# Mutating a nanobody against a metallopeptidase family protein

The target is a metallopeptidase family protein: MFPVSRERFEAAVMQAIEAIPAEFQPYLEDIHFLVADDSGLRLFGLYEGAGVLAETNLPPRITLFKDTHEHFAESWQELETQVRRTLEHEIGHHFQMGEQELPH

The starting nanobody, numbered sequentially along its chain: QVQLQESGGGLVQAGGSLRLSCAASGTTFSTDSMGWYRQAPGKQREWVAGITIYHFALYADFVKGRFTISRDNAKNTVFLQMNSLKPEDTAVYYCNRQKDPGGLREQPWGKGTQVTVSS

Co-folded model of the target and the binder:
Amino acid sequence: MFPVSRERFEAAVMQAIEAIPAEFQPYLEDIHFLVADDSGLRLFGLYEGAGVLAETNLPPRITLFKDTHEHFAESWQELETQVRRTLEHEIGHHFQMGEQELPH
Amino acid sequence: QVQLQESGGGLVQAGGSLRLSCAASGTTFSTDSMGWYRQAPGKQREWVAGITIYHFALYADFVKGRFTISRDNAKNTVFLQMNSLKPEDTAVYYCNRQKDPGGLREQPWGKGTQVTVSS
């Protein structure tokens, strides 16, 4: 467990969003990124949407959960790395990629 | 560092809308992620939303889709569109640079803009 302030967790998530590769950016413009304290299910993240190919007016959402990241991290570096992995994984759901095809 | 001037607050009935603006000067606005924060009386300041230089937005979960952050990099301005306002949204709202998660710099704050939501 590595507890962090909400502000520090939010900043880590923002940094990970800023690091999204340019080739993905046009496909992510409609995504609503959220920070929440707890999922109740020990989830790192949650994608809610119909995928990038869907023709809908409902914006997709990606939520990252602070408490789960704190629970499984033993250091700042582990927490920061896991935030990046969580974001990439949930973006993968938007593209409907399998886990073996996700970047890093 | 950055001079920040928040505006657009006021008194509004519950369910109403306000659009906050933040004018930034004195530094390279277009290279920084920006955020909105709020502080109600007797409470700690809390983060509301942030936006990257590439226009990706991140929100606190209590926003629940009611607020939209945006930026105009050519005018060094950040906005917060607030819809479906509730009395619990009553606070002074501030903008600032989003902090680097590894760095702890002193963050000068503007005067903020008062938002009051009556029931």

All structures and binding effects here are predictions rather than measurements, and they may be mistaken.

## Candidate 1: T52K+F56L

In complex with the target, T52K+F56L is predicted to be a strongly affinity-reducing change. In the parent sequence, currently the starting nanobody, CDR2 residue T52 rests against target E18, while F56 lies on target I17, Q25 and L28. Lysine could in principle pair with E18, but it is much longer than threonine and may not fit. The variant has no reliable pose, so its own contacts are unknown.

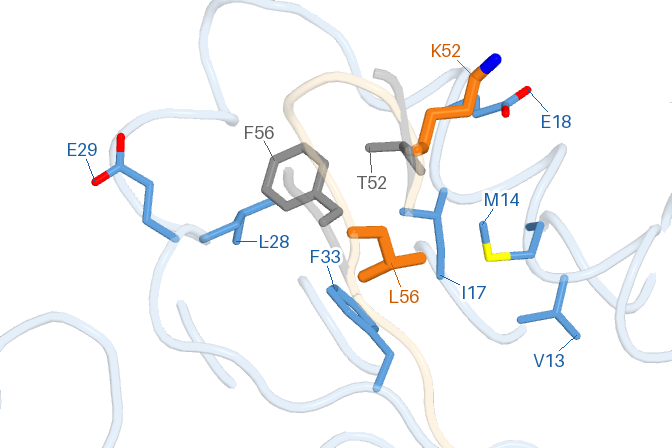
T52K+F56L overlaid on the parent pose near target I17, E18 and L28, with old side chains gray, new ones orange and target residues blue. These views use one predicted model apiece and draw its polar contacts as dashes; only those that persist from model to model count as bonds in the text.

## Candidate 2: Y54I+L58I+D100E

Predicted affinity after Y54I+L58I+D100E falls sharply. Binder Y54 and CDR3's D100 only graze the target, whereas L58 sits in a hydrophobic patch of target V13, M14, I17, F33, L34 and V35. Isoleucine is just as greasy but branches nearer the backbone, which may spoil the fit. No convincing complex emerges to confirm this.

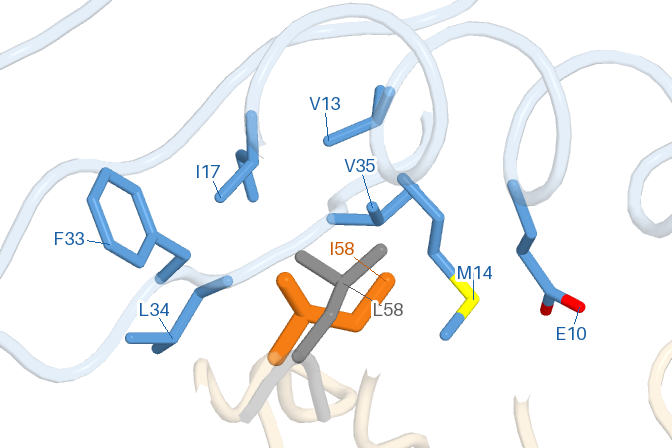
L58I among target V13, M14, I17, F33, L34 and V35.

## Candidate 3: S33N+Y59F

S33N+Y59F, compared with the parent sequence, is predicted to reduce affinity greatly. In CDR1, binder S33 hydrogen-bonds to target E18. Binder Y59 pairs with target F33 and V35 through its backbone, which phenylalanine should also manage. The larger asparagine is therefore a suspect, though the uncertain pose leaves this open.

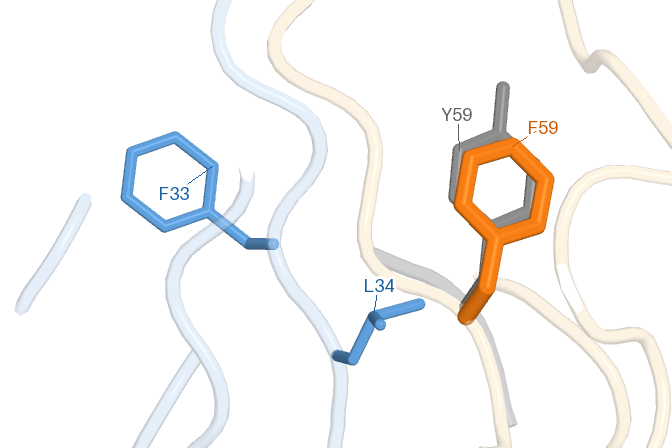
Y59F beside target F33 and L34.

## Candidate 4: S33N+I51L

The S33N+I51L variant is expected to weaken binding substantially, and it finds no dependable pose. Binder I51 only brushes target M14. A second loss with asparagine at binder position 33 hints at limited room near target E18, but neither candidate tests it alone.

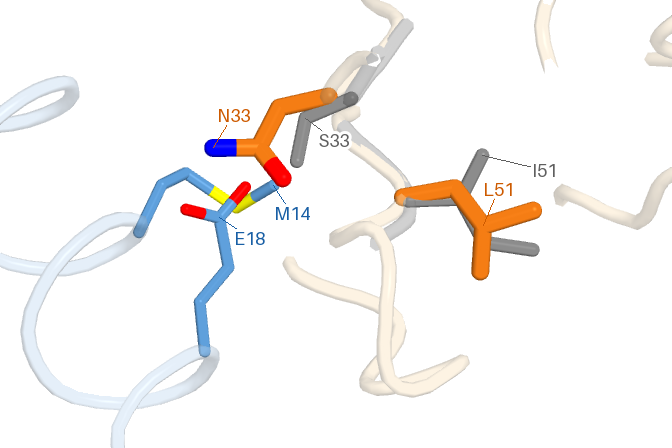
S33N+I51L overlaid on the parent pose beside target M14 and E18.

## Candidate 5: S33Y+F56S+L58E

With S33Y+F56S+L58E, modelled affinity is far lower. The binder gains a bulky ring near target E18, loses the ring lying on target L28, and places an acid in the hydrophobic patch. Burying a charge is usually costly, but without a credible complex the three effects cannot be separated.

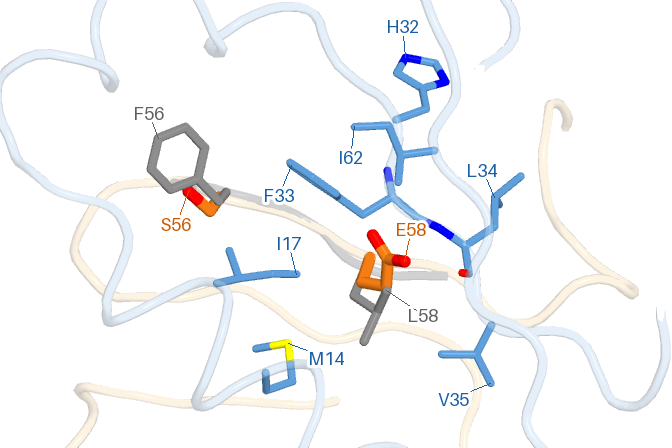
F56S and L58E overlaid on the parent pose near target M14, I17, F33 and V35.

## Candidate 6: H55G+P101D

Relative to the parent sequence, H55G+P101D is predicted to cut affinity severely. Binder H55 has no consistent contact. In CDR3, P101 nestles against target A11, A12, Q15 and W76, and its backbone hydrogen-bonds to target R8. Aspartate replaces a rigid, nonpolar ring with a charge, which may be why the variant cannot be placed reliably.

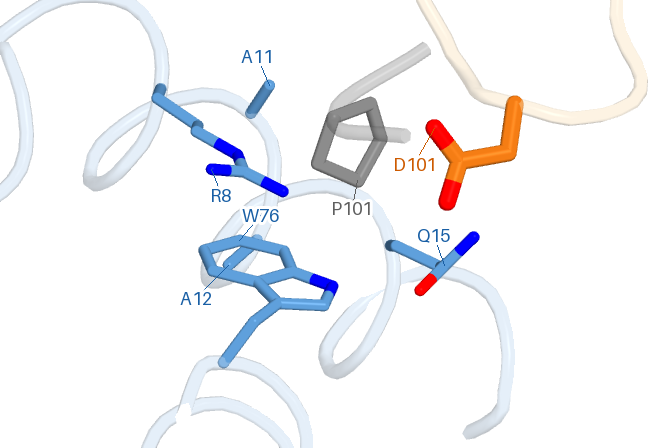
P101D overlaid on the parent pose among target R8, A11, A12, Q15 and W76.

## Candidate 7: G50S+I51K+L58R

G50S+I51K+L58R is computed to be a heavily affinity-reducing change. Binder G50 and I51 lie at the fringe of target M14, while the arginine would bring a long, charged side chain into leucine's patch. That looks a poor chemical match, although the binding mode is unresolved.

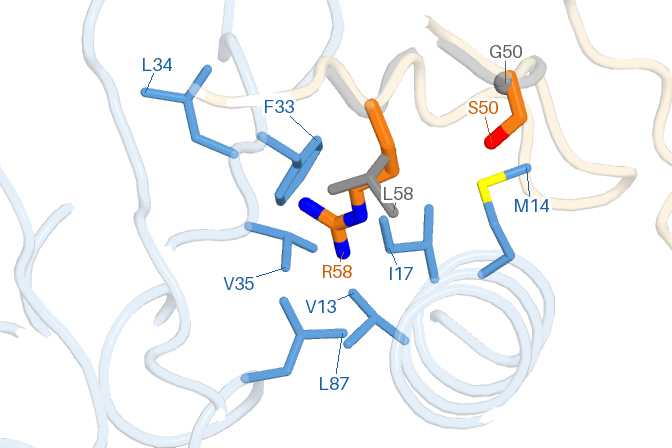
G50S and L58R overlaid on the parent pose near target V13, M14, F33 and V35.

## Candidate 8: S33G+I53N+F56S

Predicted affinity after S33G+I53N+F56S rises sharply. Binder G33 gives up the hydrogen bond to target E18, N53 now skims E18 where isoleucine had no steady contact, and S56 only lightly touches the surface that phenylalanine covered.

The gains appear nearby. Binder Y54 settles on target Q25, A57 forms a backbone hydrogen bond with target F33, and L58 reaches target E10. Smaller side chains may let CDR2 seat better, though no single mutation can take the credit. This becomes the parent sequence.

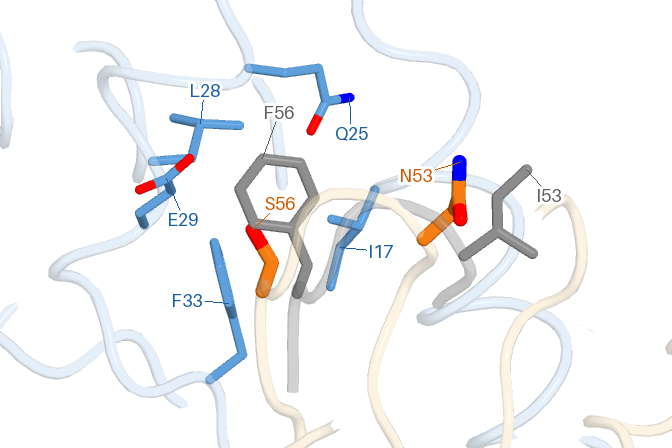
I53N and F56S with target I17, Q25, L28, E29 and F33.

## Candidate 9: D32A+L58T

Against the new parent sequence, D32A+L58T is predicted to reduce affinity steeply, leaving no trustworthy pose. Binder D32 has no regular target partner. Threonine is shorter and more polar than L58, so it probably underfills the patch around target V13, M14 and F33.

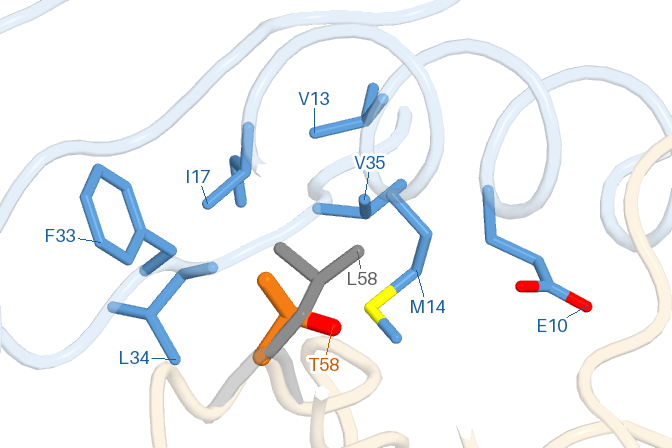
L58T overlaid on the parent pose among target E10, V13, M14, F33 and V35.

## Candidate 10: S56T+Y59V

In the modelled complex, S56T+Y59V is an affinity-enhancing change. With its extra methyl group, binder T56 packs against target I17 and F33, which serine only grazed. V59 keeps the backbone bonds to target F33 and V35 and adds contact with target L34. Both new residues favor extended backbones, which may suit pairing with a target strand.

Framework K64 also reaches target L34, though it comes close to the like-charged target R61. The binder's A57 backbone bond and the L58 contact with target E10 disappear. Both mutations join the parent sequence.

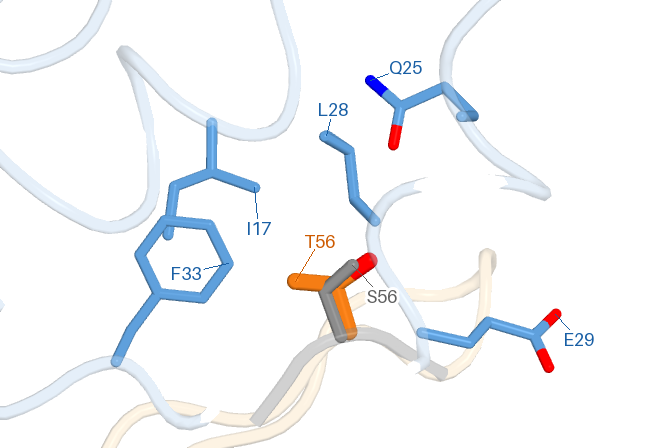
S56T with target I17, Q25, L28, E29 and F33.

## Candidate 11: I51R+T52N+L58A

After I51R+T52N+L58A, expected affinity drops a long way. Binder T52 now rests on both M14 and E18 of the target, with I51 at the edge of M14. The mutations make both positions more polar and strip away most of L58. Lost nonpolar packing is a plausible cause, but no firm pose supports it.

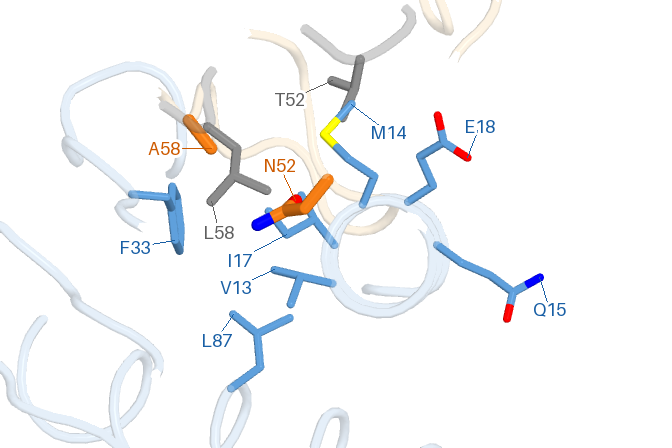
T52N and L58A overlaid on the parent pose near target V13, M14, E18 and F33.

## Candidate 12: H55Y+A57Y+L58Y

H55Y+A57Y+L58Y is predicted to bind far more weakly than the parent sequence. Binder H55 brushes target E29, and A57 brushes target I31 and F33. Three tyrosines, one in place of the well-packed L58, may crowd this stretch, and the complex is no longer well defined.

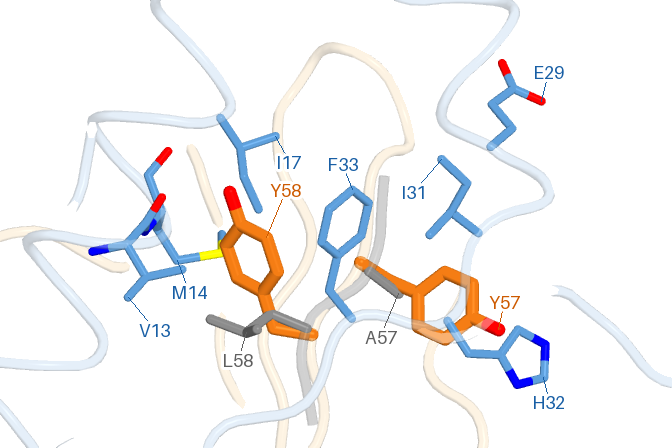
A57Y and L58Y overlaid on the parent pose near target M14, I31 and F33.

## Candidate 13: T52V+H55R

The T52V+H55R variant is modelled as a large loss of affinity, with no reliable placement. Valine matches the shape of binder T52 but lacks its hydroxyl, which may matter beside target E18. Arginine might have paired with target E29, so the parent's contacts offer no clear explanation.

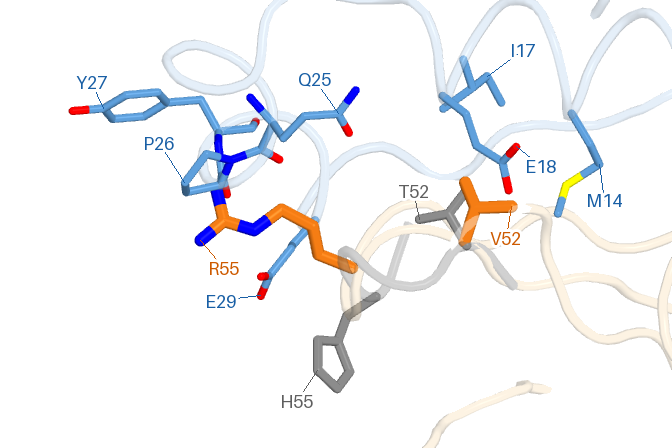
T52V+H55R overlaid on the parent pose near target M14, E18, Q25 and E29.

## Candidate 14: T52R+V59S

Computed affinity after T52R+V59S is much reduced, and the pose is uncertain. Serine offers target L34 less nonpolar surface than valine does. As with lysine earlier, a long positive side chain at binder position 52 brings no apparent reward from target E18, perhaps for lack of room.

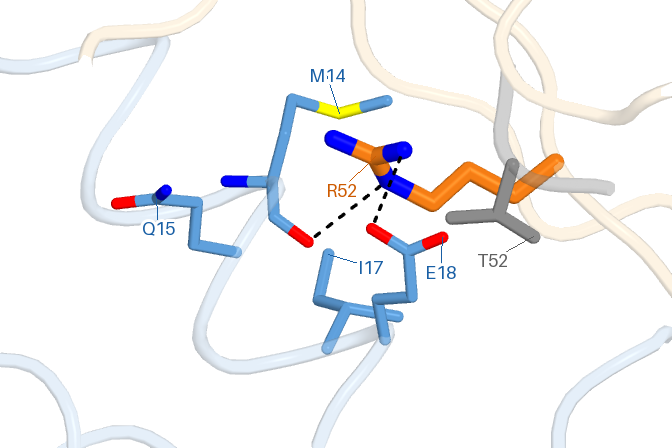
T52R beside target M14, Q15, I17 and E18.

## Candidate 15: V59Y+P101D

Compared with the parent sequence, V59Y+P101D is predicted to lower affinity considerably. Binder Y59 retains valine's backbone bonds and its contact with target L34. D101, however, loses proline's hydrogen bond to target R8 and all of its packing. Binder K99 stops packing on target E7, and K64 leaves target L34 and R61. The contacts point toward P101D, although it is not tested alone.

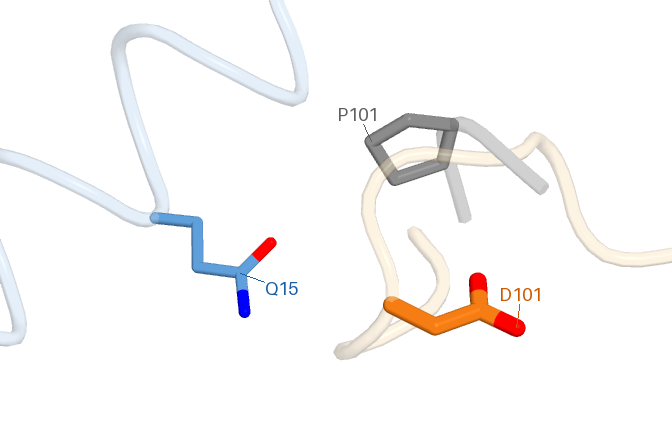
P101D near target Q15, with the parent binder overlaid on the new pose.

## Candidate 16: T56S+L58F+K99D

T56S+L58F+K99D is expected to be a strongly affinity-reducing change. It removes the methyl group of binder T56, enlarges L58, and reverses the charge of CDR3's K99, which forms a salt bridge with target E7. Repulsion between the two acids could contribute, but there is no settled pose to check.

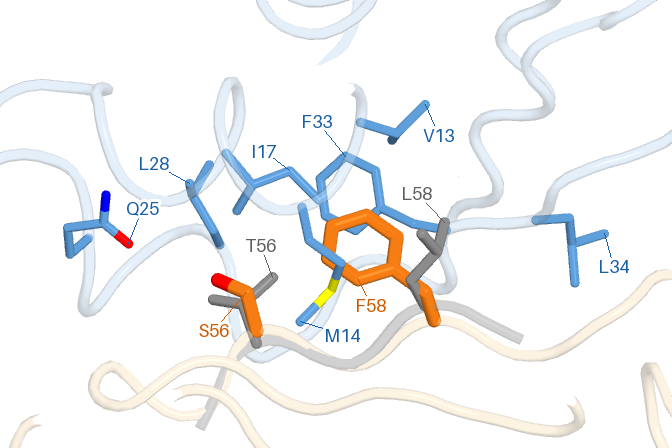
T56S and L58F overlaid on the parent pose near target V13, M14, I17 and F33.

## Candidate 17: Y54S+H55G+L58A

Predicted affinity after Y54S+H55G+L58A is far lower. The binder loses the ring lying on target Q25, the histidine skimming target E29, and most of its central leucine. Too little surface may remain to hold CDR2 in place, and no convincing complex forms.

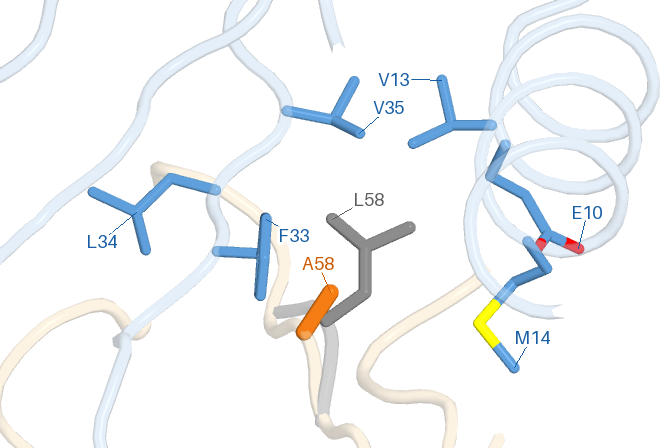
L58A overlaid on the parent pose among target V13, M14, F33, L34 and V35.

## What the target wants

The best design is candidate 10, which carries S33G+I53N+F56T+Y59V relative to the start. Its predicted binding is much stronger, and its modelled interface is moderately confident.

Its sequence is: QVQLQESGGGLVQAGGSLRLSCAASGTTFSTDGMGWYRQAPGKQREWVAGITNYHTALVADFVKGRFTISRDNAKNTVFLQMNSLKPEDTAVYYCNRQKDPGGLREQPWGKGTQVTVSS

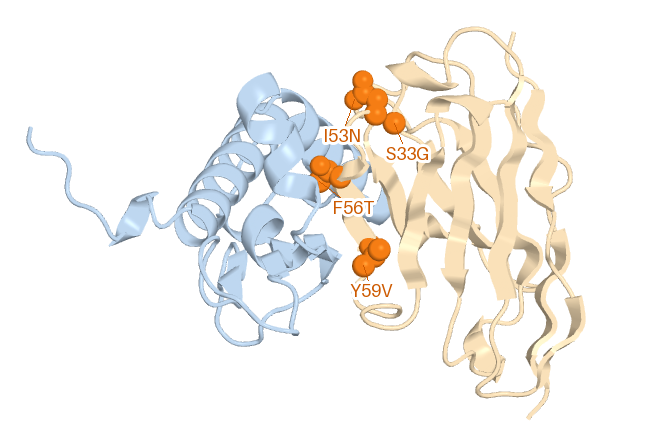
The final complex, with the target pale blue, the binder pale orange and the mutated side chains as orange spheres.

The predictions favor an interface centered on CDR2, with leucine at binder position 58 filling the patch of target V13, M14, F33, L34 and V35. Every candidate that replaces it fares much worse, though always alongside other mutations. Binder V59 and framework D61 pair with the target strand through their backbones, while framework Y37 and W47 rest on target E7 and E10.

Around this core, the predictions favor compact binder side chains: glycine at 33, threonine at 52 against target M14 and E18, threonine at 56 against target I17 and F33, and valine at 59 against target L34. Binder Y54 covers target Q25. CDR3 provides a second anchor, with Q98 on target M14, the positive K99 paired with target E7, and the nonpolar P101 against target A11, A12, Q15 and W76.

The results argue against charge or a different shape at binder position 58, long basic side chains at 52, residues larger than serine at 33, and acids at 99 or 101.